Student: The target is a rhodanese domain-containing protein from Candidatus Pelagibacterales.

Target sequence: MSEIFNIPSEKIKDFLNDNSNSVVLDVRTEEEWNGVGRPDAESLNSKTLFISLLLGPDRKKNENFVKEFLDKKISKKDNVLIICRSGVRSMAAAKLLQEQGYKNLINISDGFEGNPATGEGWKKSNLPCK

Starting binder: DREEEILEKILEKARELFRSKNYDKLLEAILEFDYYAENSENSKKGILKEMYIELYNMLQEIMK

The predicted pose of the binder on its target:
């Protein structure tokens, strides 16, 4: 199996500039997208996908997560950068997609809102948001 | 501090699951930790940093 790489938000702009066949997958809840904000990878000449790994305030498993991602028809050769709040849910999502044969999975290790161990997060890293 | 006690119990559960290589349950425990840590006060960032480092290292081992 391919290794899942971790990159912090401060390196995302350079990564997307160097890797044109990339998408950003936000696996947070709908409440987080609407209440906290959203990454805007389109302003970085990429694409943002929004598919919750866990649903609602009680974080129930989205049993359709894999099906919803496969329906987006992302090439297995593309880089999939996965983001959540802190970098934890996104690693779980990466494992599920790795089991589906995706080989270029990247975890955004400090997430959208940051993690004391891994960094400040997309929102505080001078990256476009919407 | 009840939230800190909850986080410490989850961390100890994660240590046991890591030692036994029960990685599916370990991942669930790490997700549970992250959920409870989400609303922790800023005054606890130092304690949380060390807990997150430990759990993140376990998570990286799962993904090998």

Tutor: Every structure and binding outcome here comes from computation, and none is measured.

Student: What verdict would you give the binder substitutions Leu31→Tyr/Leu48→Met?

Tutor: Unfavourable; predicted binding goes down, so the starting design remains the current lead. In the binder's second helix, Leu31 rests against target Val88, Arg89 and Ala92, and tyrosine trades Val88 for target Leu54. Position 48, in the third helix, only grazes target Pro116 either way. The ring may fit less well than leucine, but the two substitutions cannot be judged separately.

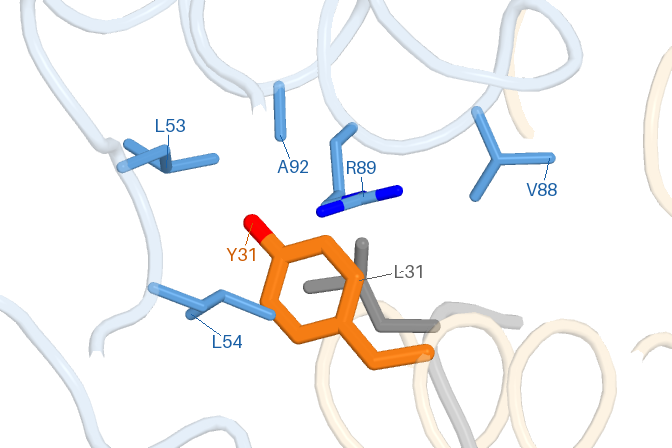
Leu31→Tyr, with the old side chain gray, the new one orange, and target residues including Leu54, Val88, Arg89 and Ala92 blue. In every panel, a dashed line is a polar contact in that particular model; the text counts only contacts that most of the models share.

Student: If we introduce Asn39→Lys, should we expect the binder to improve?

Tutor: No, expect no meaningful change. Neither side chain at this second-helix position keeps a contact with the target, so the added charge probably has little to act on. Asn39 stays.

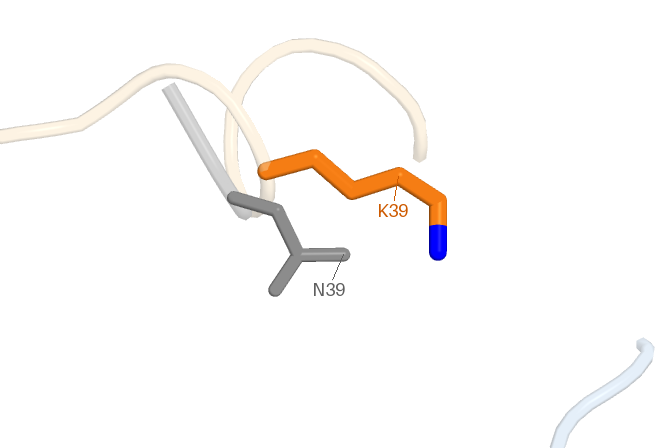
Asn39→Lys, with no target residue near enough to show.

Student: Classify the effect of Glu38→Met on binding as increased, decreased or unchanged.

Tutor: Sharply decreased, in the prediction. Glu38, on the second helix, forms salt bridges with target Arg59 and Arg85, despite lying near the like-charged target Glu32. Methionine touches both arginines but cannot pair with their charges, which likely explains the drop. Binder Tyr35 also loses its hydrogen bond to the backbone of target Pro57. The glutamate is kept.

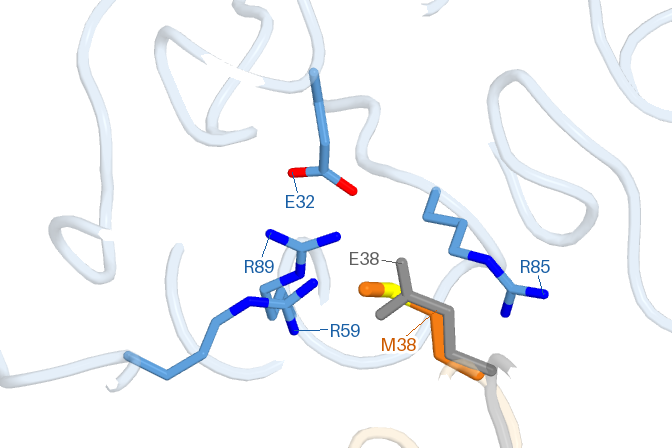
Glu38→Met beside target Glu32, Arg59, Arg85 and Arg89.

Student: Should Tyr52→Phe be avoided?

Tutor: Yes, modelled binding drops, and the current lead stands. Tyr52, on the third helix, lies against target Asn115 and Pro116. Phenylalanine keeps both and adds target Val88, so the contacts do not explain the decline. Since the residues differ only by a hydroxyl, that polar group presumably matters.

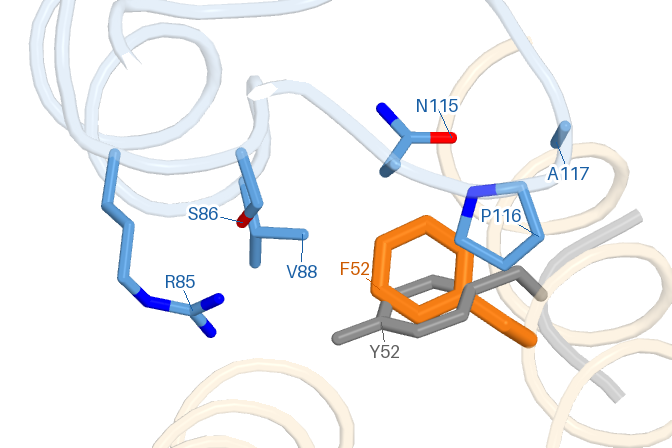
Tyr52→Phe among target Arg85, Val88, Asn115 and Pro116.

Student: Estimate whether Lys49→Arg improves, impairs or maintains binding.

Tutor: It is predicted to maintain it. Both long, positive side chains reach from the third helix to lean on target Pro116, apparently doing the same job. The current lead retains lysine.

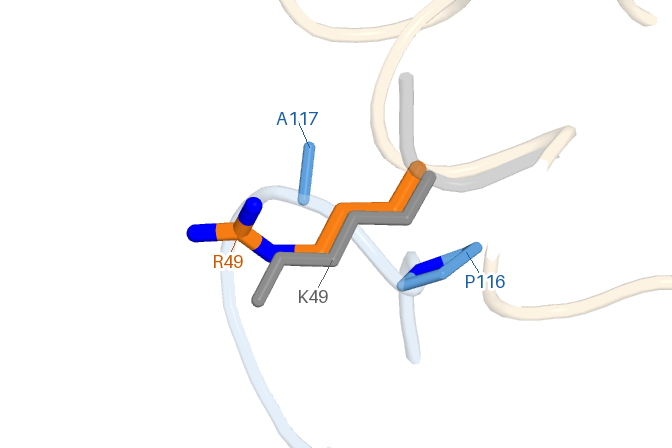
Lys49→Arg next to target Pro116 and Ala117.

Student: What is your verdict on Leu55→Val?

Tutor: Favourable; predicted binding goes up, and this becomes the current lead. Neither residue at this third-helix position has a lasting target contact, but binder Leu59, one turn along, now meets target Val88. The smaller side chain may let the helix settle differently. That contact also appears in two earlier rounds that fare worse, however, so it is no complete explanation.

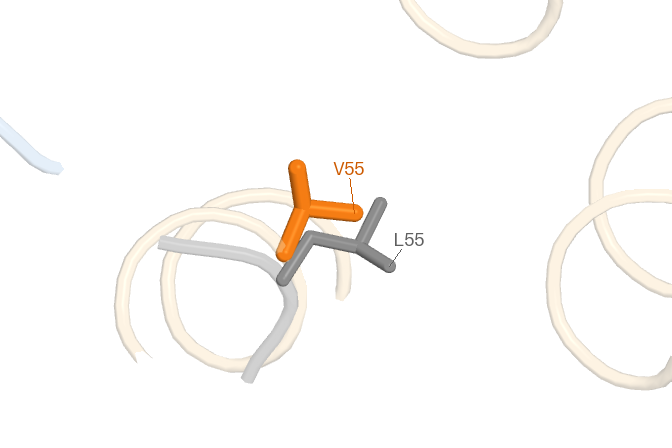
Leu55→Val, with no target residue within drawing range.

Student: If we introduce Lys49→His, should we expect an improvement?

Tutor: No, expect a decline, so Lys49 stays. Histidine still touches target Pro116, while binder Leu31 loses target Ala92. As arginine is tolerated here, the position may prefer a long, flexible, positive side chain to a short, mostly neutral ring.

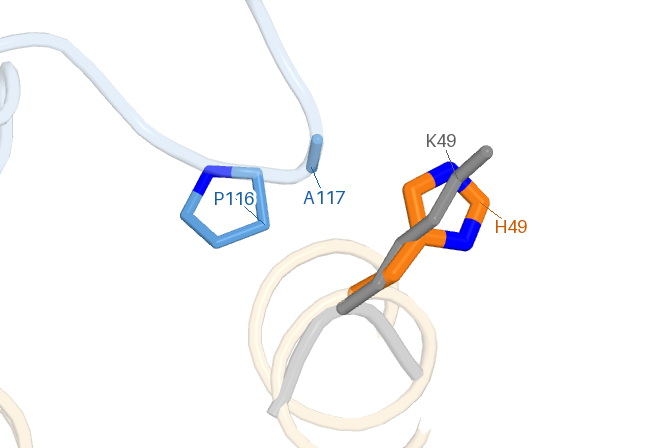
Lys49→His next to target Pro116 and Ala117.

Student: How would you classify the effect of Asp34→His/Met63→Tyr?

Tutor: Predicted binding is greatly decreased, and the pair is dropped. In the current lead, Asp34 on the second helix hydrogen-bonds to target Ser86 and touches Val88, while Met63, near the end of the third, nestles against target Ile4, Met91 and Lys95. The variant cannot be placed reliably on the target, so its contacts are unknown. Either bulky ring could be responsible, or both.

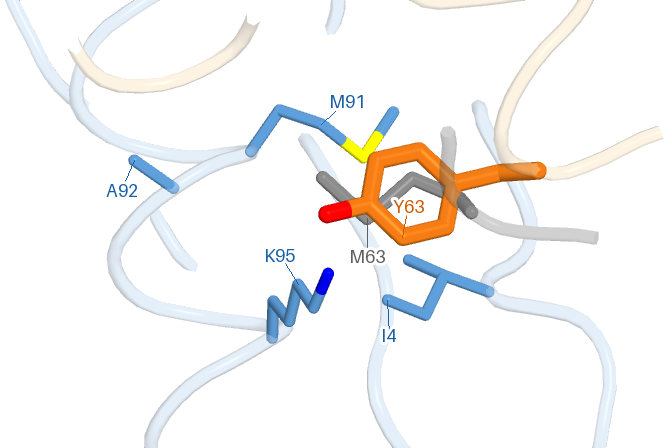
Met63→Tyr with target Ile4, Met91, Ala92 and Lys95.

Student: Should Tyr35→His/Met63→Val be avoided?

Tutor: No, the pair boosts computed binding, and both join Val55 in the current lead. On the second helix, His35 preserves tyrosine's hydrogen bond to the backbone of target Pro57 and its contact with target Arg59. Valine meets target Ile4, Met91 and Lys95, just as methionine does. Smaller side chains seem sufficient at both sites, but the unchanged contacts reveal neither why this helps nor which substitution matters.

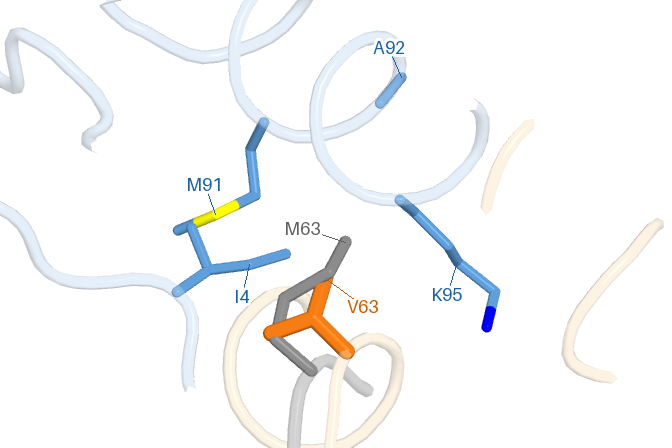
Met63→Val with target Ile4, Met91, Ala92 and Lys95.

Student: Would you estimate that Leu31→Pro improves, impairs or maintains binding?

Tutor: It is expected to impair it severely, so leucine stays. Position 31 gives up target Arg89 for target Leu54. Proline lacks the backbone hydrogen that a helix needs for its bonding, and probably distorts the second helix. New contacts from binder Leu27 to target Lys95, and binder Glu28 to target Lys61, would fit a shifted position.

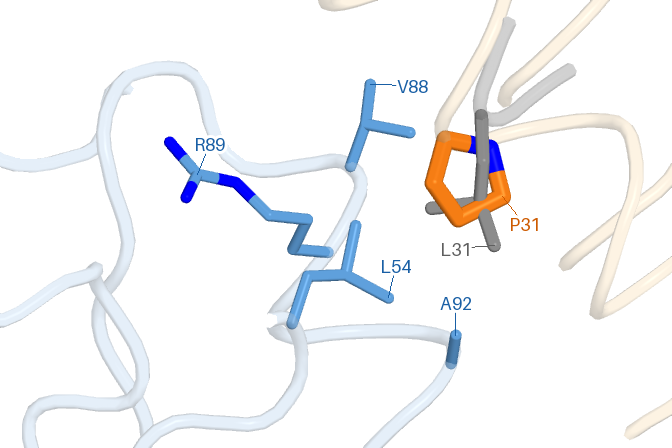
Leu31→Pro near target Leu54, Val88, Arg89 and Ala92.

Student: What verdict does Asp34→Asn/Tyr52→Phe get?

Tutor: Unfavourable; modelled binding falls, and neither is kept. In the current lead, Asp34 makes a salt bridge and a backbone hydrogen bond with target Arg85, to which binder Tyr52 also hydrogen-bonds. All of these vanish. Asn34 retains target Ser86 and Val88, while Phe52 retains target Pro116 but loses Val88 and Asn115. Binder Glu38 moves its salt bridge from target Arg85 to Arg89 and gains hydrogen bonds, apparently without compensating. Tyr52→Phe is unfavourable alone in an earlier round, so the share due to Asn34 is uncertain.

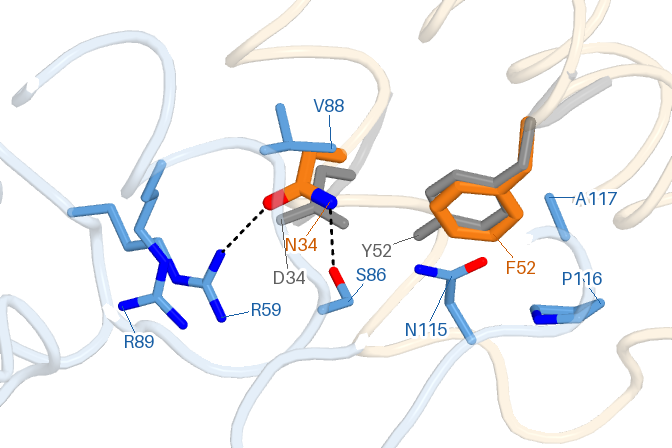
Asp34→Asn/Tyr52→Phe with target Ser86, Val88, Arg89, Asn115 and Pro116.

Student: If we introduce Glu28→Asp, should the binder improve?

Tutor: No, expect much the same binding. Glu28, on the second helix, has no regular partner, whereas aspartate forms a salt bridge with target Lys61. Such a pair may gain little if water serves both charges nearly as well. The current lead is unchanged.

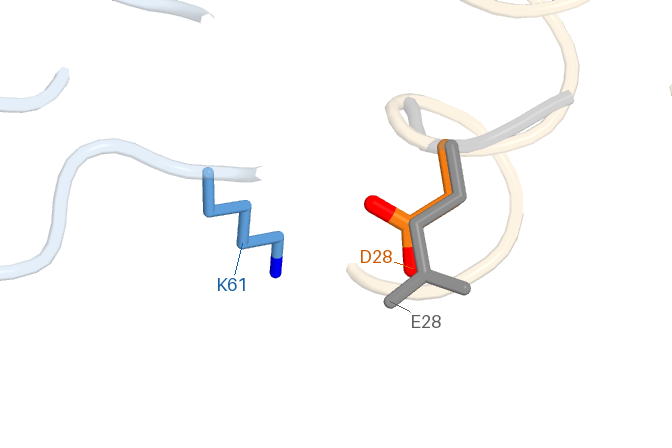
Glu28→Asp beside target Lys61.

Student: Is binding increased, decreased or unchanged by Glu38→Tyr?

Tutor: Decreased, according to the prediction, so Glu38 stays. Tyrosine lies against target Arg85, but the salt bridges to it and to target Arg59 are gone. So are the hydrogen bonds from binder His35 to target Pro57 and from binder Tyr52 to target Arg85. As with methionine, packing seems a poor replacement for negative charge.

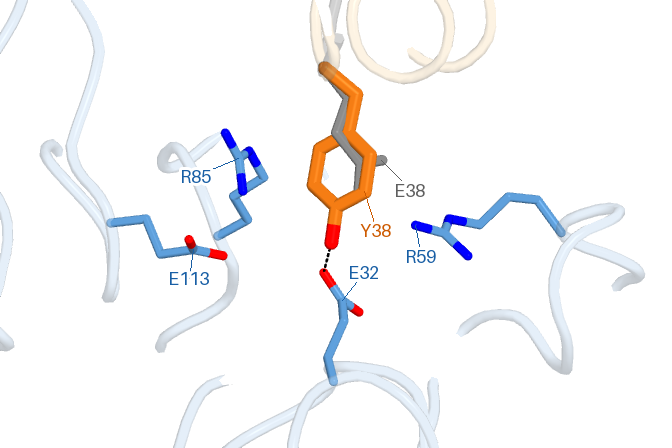
Glu38→Tyr among target Glu32, Arg59, Arg85 and Glu113.

Student: Should we avoid Tyr56→Gly?

Tutor: No, it raises predicted binding and enters the current lead. Tyr56, on the third helix, touches target Gly87 and Thr118 and hydrogen-bonds to target Asn107 and the Ser109 backbone. Glycine holds none of these and usually destabilizes helices, so the contacts do not account for the gain. Perhaps removing the ring relieves crowding.

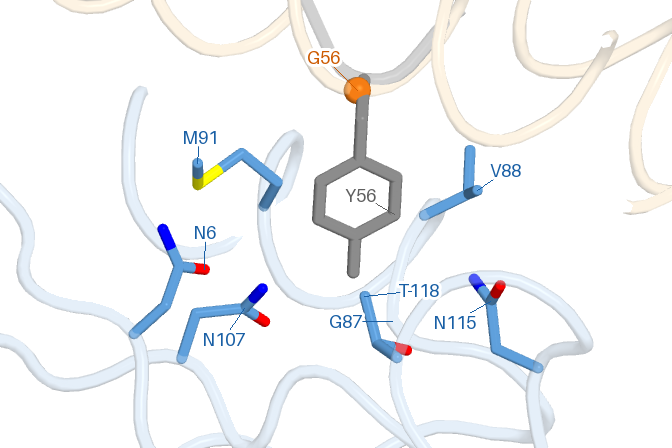
Tyr56→Gly with target Asn6, Gly87, Asn107 and Thr118.

Student: What is your estimate for Gln60→Asn: improved, impaired or maintained?

Tutor: Likely maintained, going by the prediction. Gln60, on the third helix, only brushes target Ile4, Asn6 and Met91. The shorter asparagine hydrogen-bonds to target Asn6, which may merely replace a bond to water. It is not carried forward.

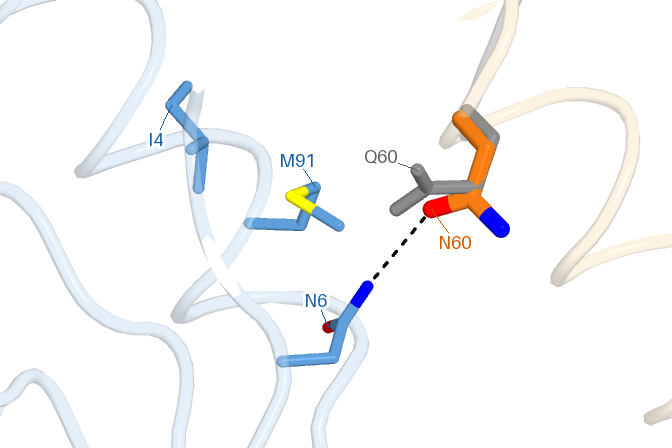
Gln60→Asn near target Ile4, Asn6 and Met91.

Student: What verdict would you give Tyr52→Arg?

Tutor: Strongly unfavourable; computed binding goes far down, and tyrosine stays. Arginine keeps target Pro116 but loses Asn115, and replaces the hydrogen bond to target Arg85 with a nearby positive charge. Repulsion plausibly unsettles the interface: despite some new packing elsewhere, binder Asp34 loses its backbone hydrogen bond to that arginine, and binder His35 and Ile62 let go of target Pro57 and Lys95, respectively.

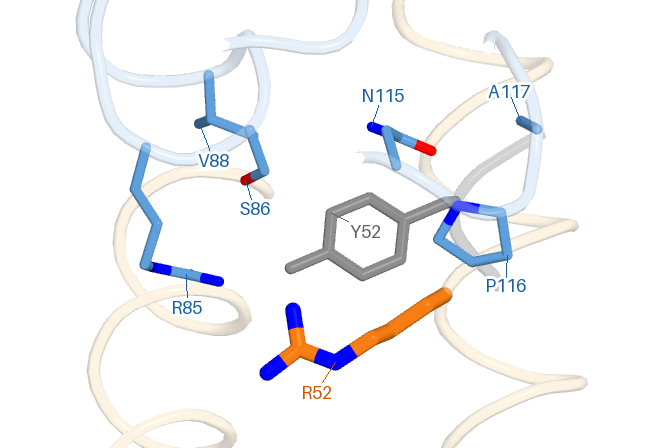
Tyr52→Arg among target Arg85, Val88, Asn115 and Pro116.

Student: If we introduce Lys45→Ala, should we expect better binding?

Tutor: No, expect no real difference. Lys45, on the third helix, just skims target Pro116. Alanine makes no consistent contact, and binder Leu48 now rests on that proline. Little seems to depend on this lysine, and the current lead stands.

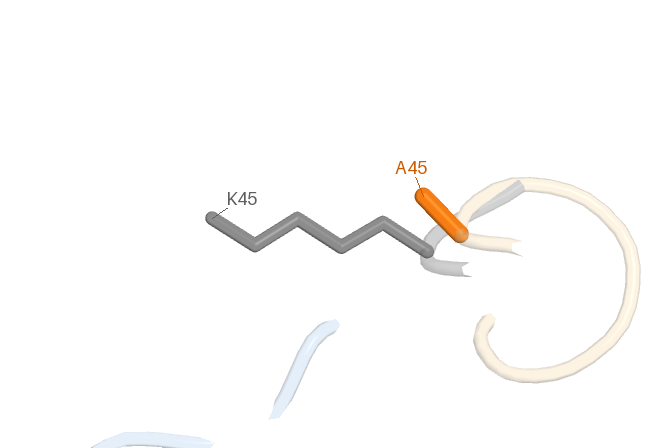
Lys45→Ala, with no target residue close enough to appear.

Student: Which design comes out best overall?

Tutor: The one carrying Tyr35→His/Leu55→Val/Tyr56→Gly/Met63→Val. It is predicted to bind far better than the start, with a confidently modelled interface.

Its sequence is: DREEEILEKILEKARELFRSKNYDKLLEAILEFDHYAENSENSKKGILKEMYIEVGNMLQEIVK

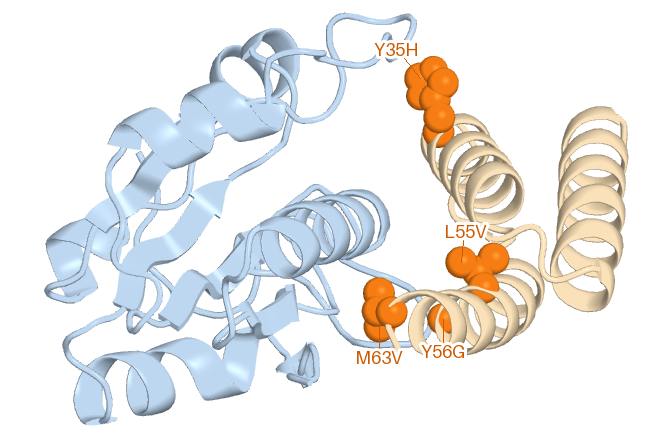
The whole final complex, with the target pale blue, the binder pale orange and the side chains that differ from the start as orange spheres.

Student: So what does this target want from a binder?

Tutor: The predictions favor a polar network around target Arg85. The binder supplies Glu38 to pair with target Arg59 and Arg85, Asp34 to engage target Arg85 and Ser86, and Tyr52 to hydrogen-bond to that same arginine while lying against target Asn115 and Pro116. Binder position 35 suits a ring that can hydrogen-bond to the backbone of target Pro57, and position 49 suits lysine or arginine.

Alongside this, they favor aliphatic side chains. Binder Leu27, Leu31, Leu59, Ile62 and Val63 cover the target's helical surface from Val88 to Lys95, with Val63 also reaching target Ile4. Smaller residues do better at binder positions 55 and 56, for unclear reasons, while extra polar contacts from 28 or 60 bring no evident gain.

In the binder, the predictions argue against uncharged replacements at 38, phenylalanine or especially arginine at 52, proline at 31, histidine at 49, and bulky rings at 34 and 63 together.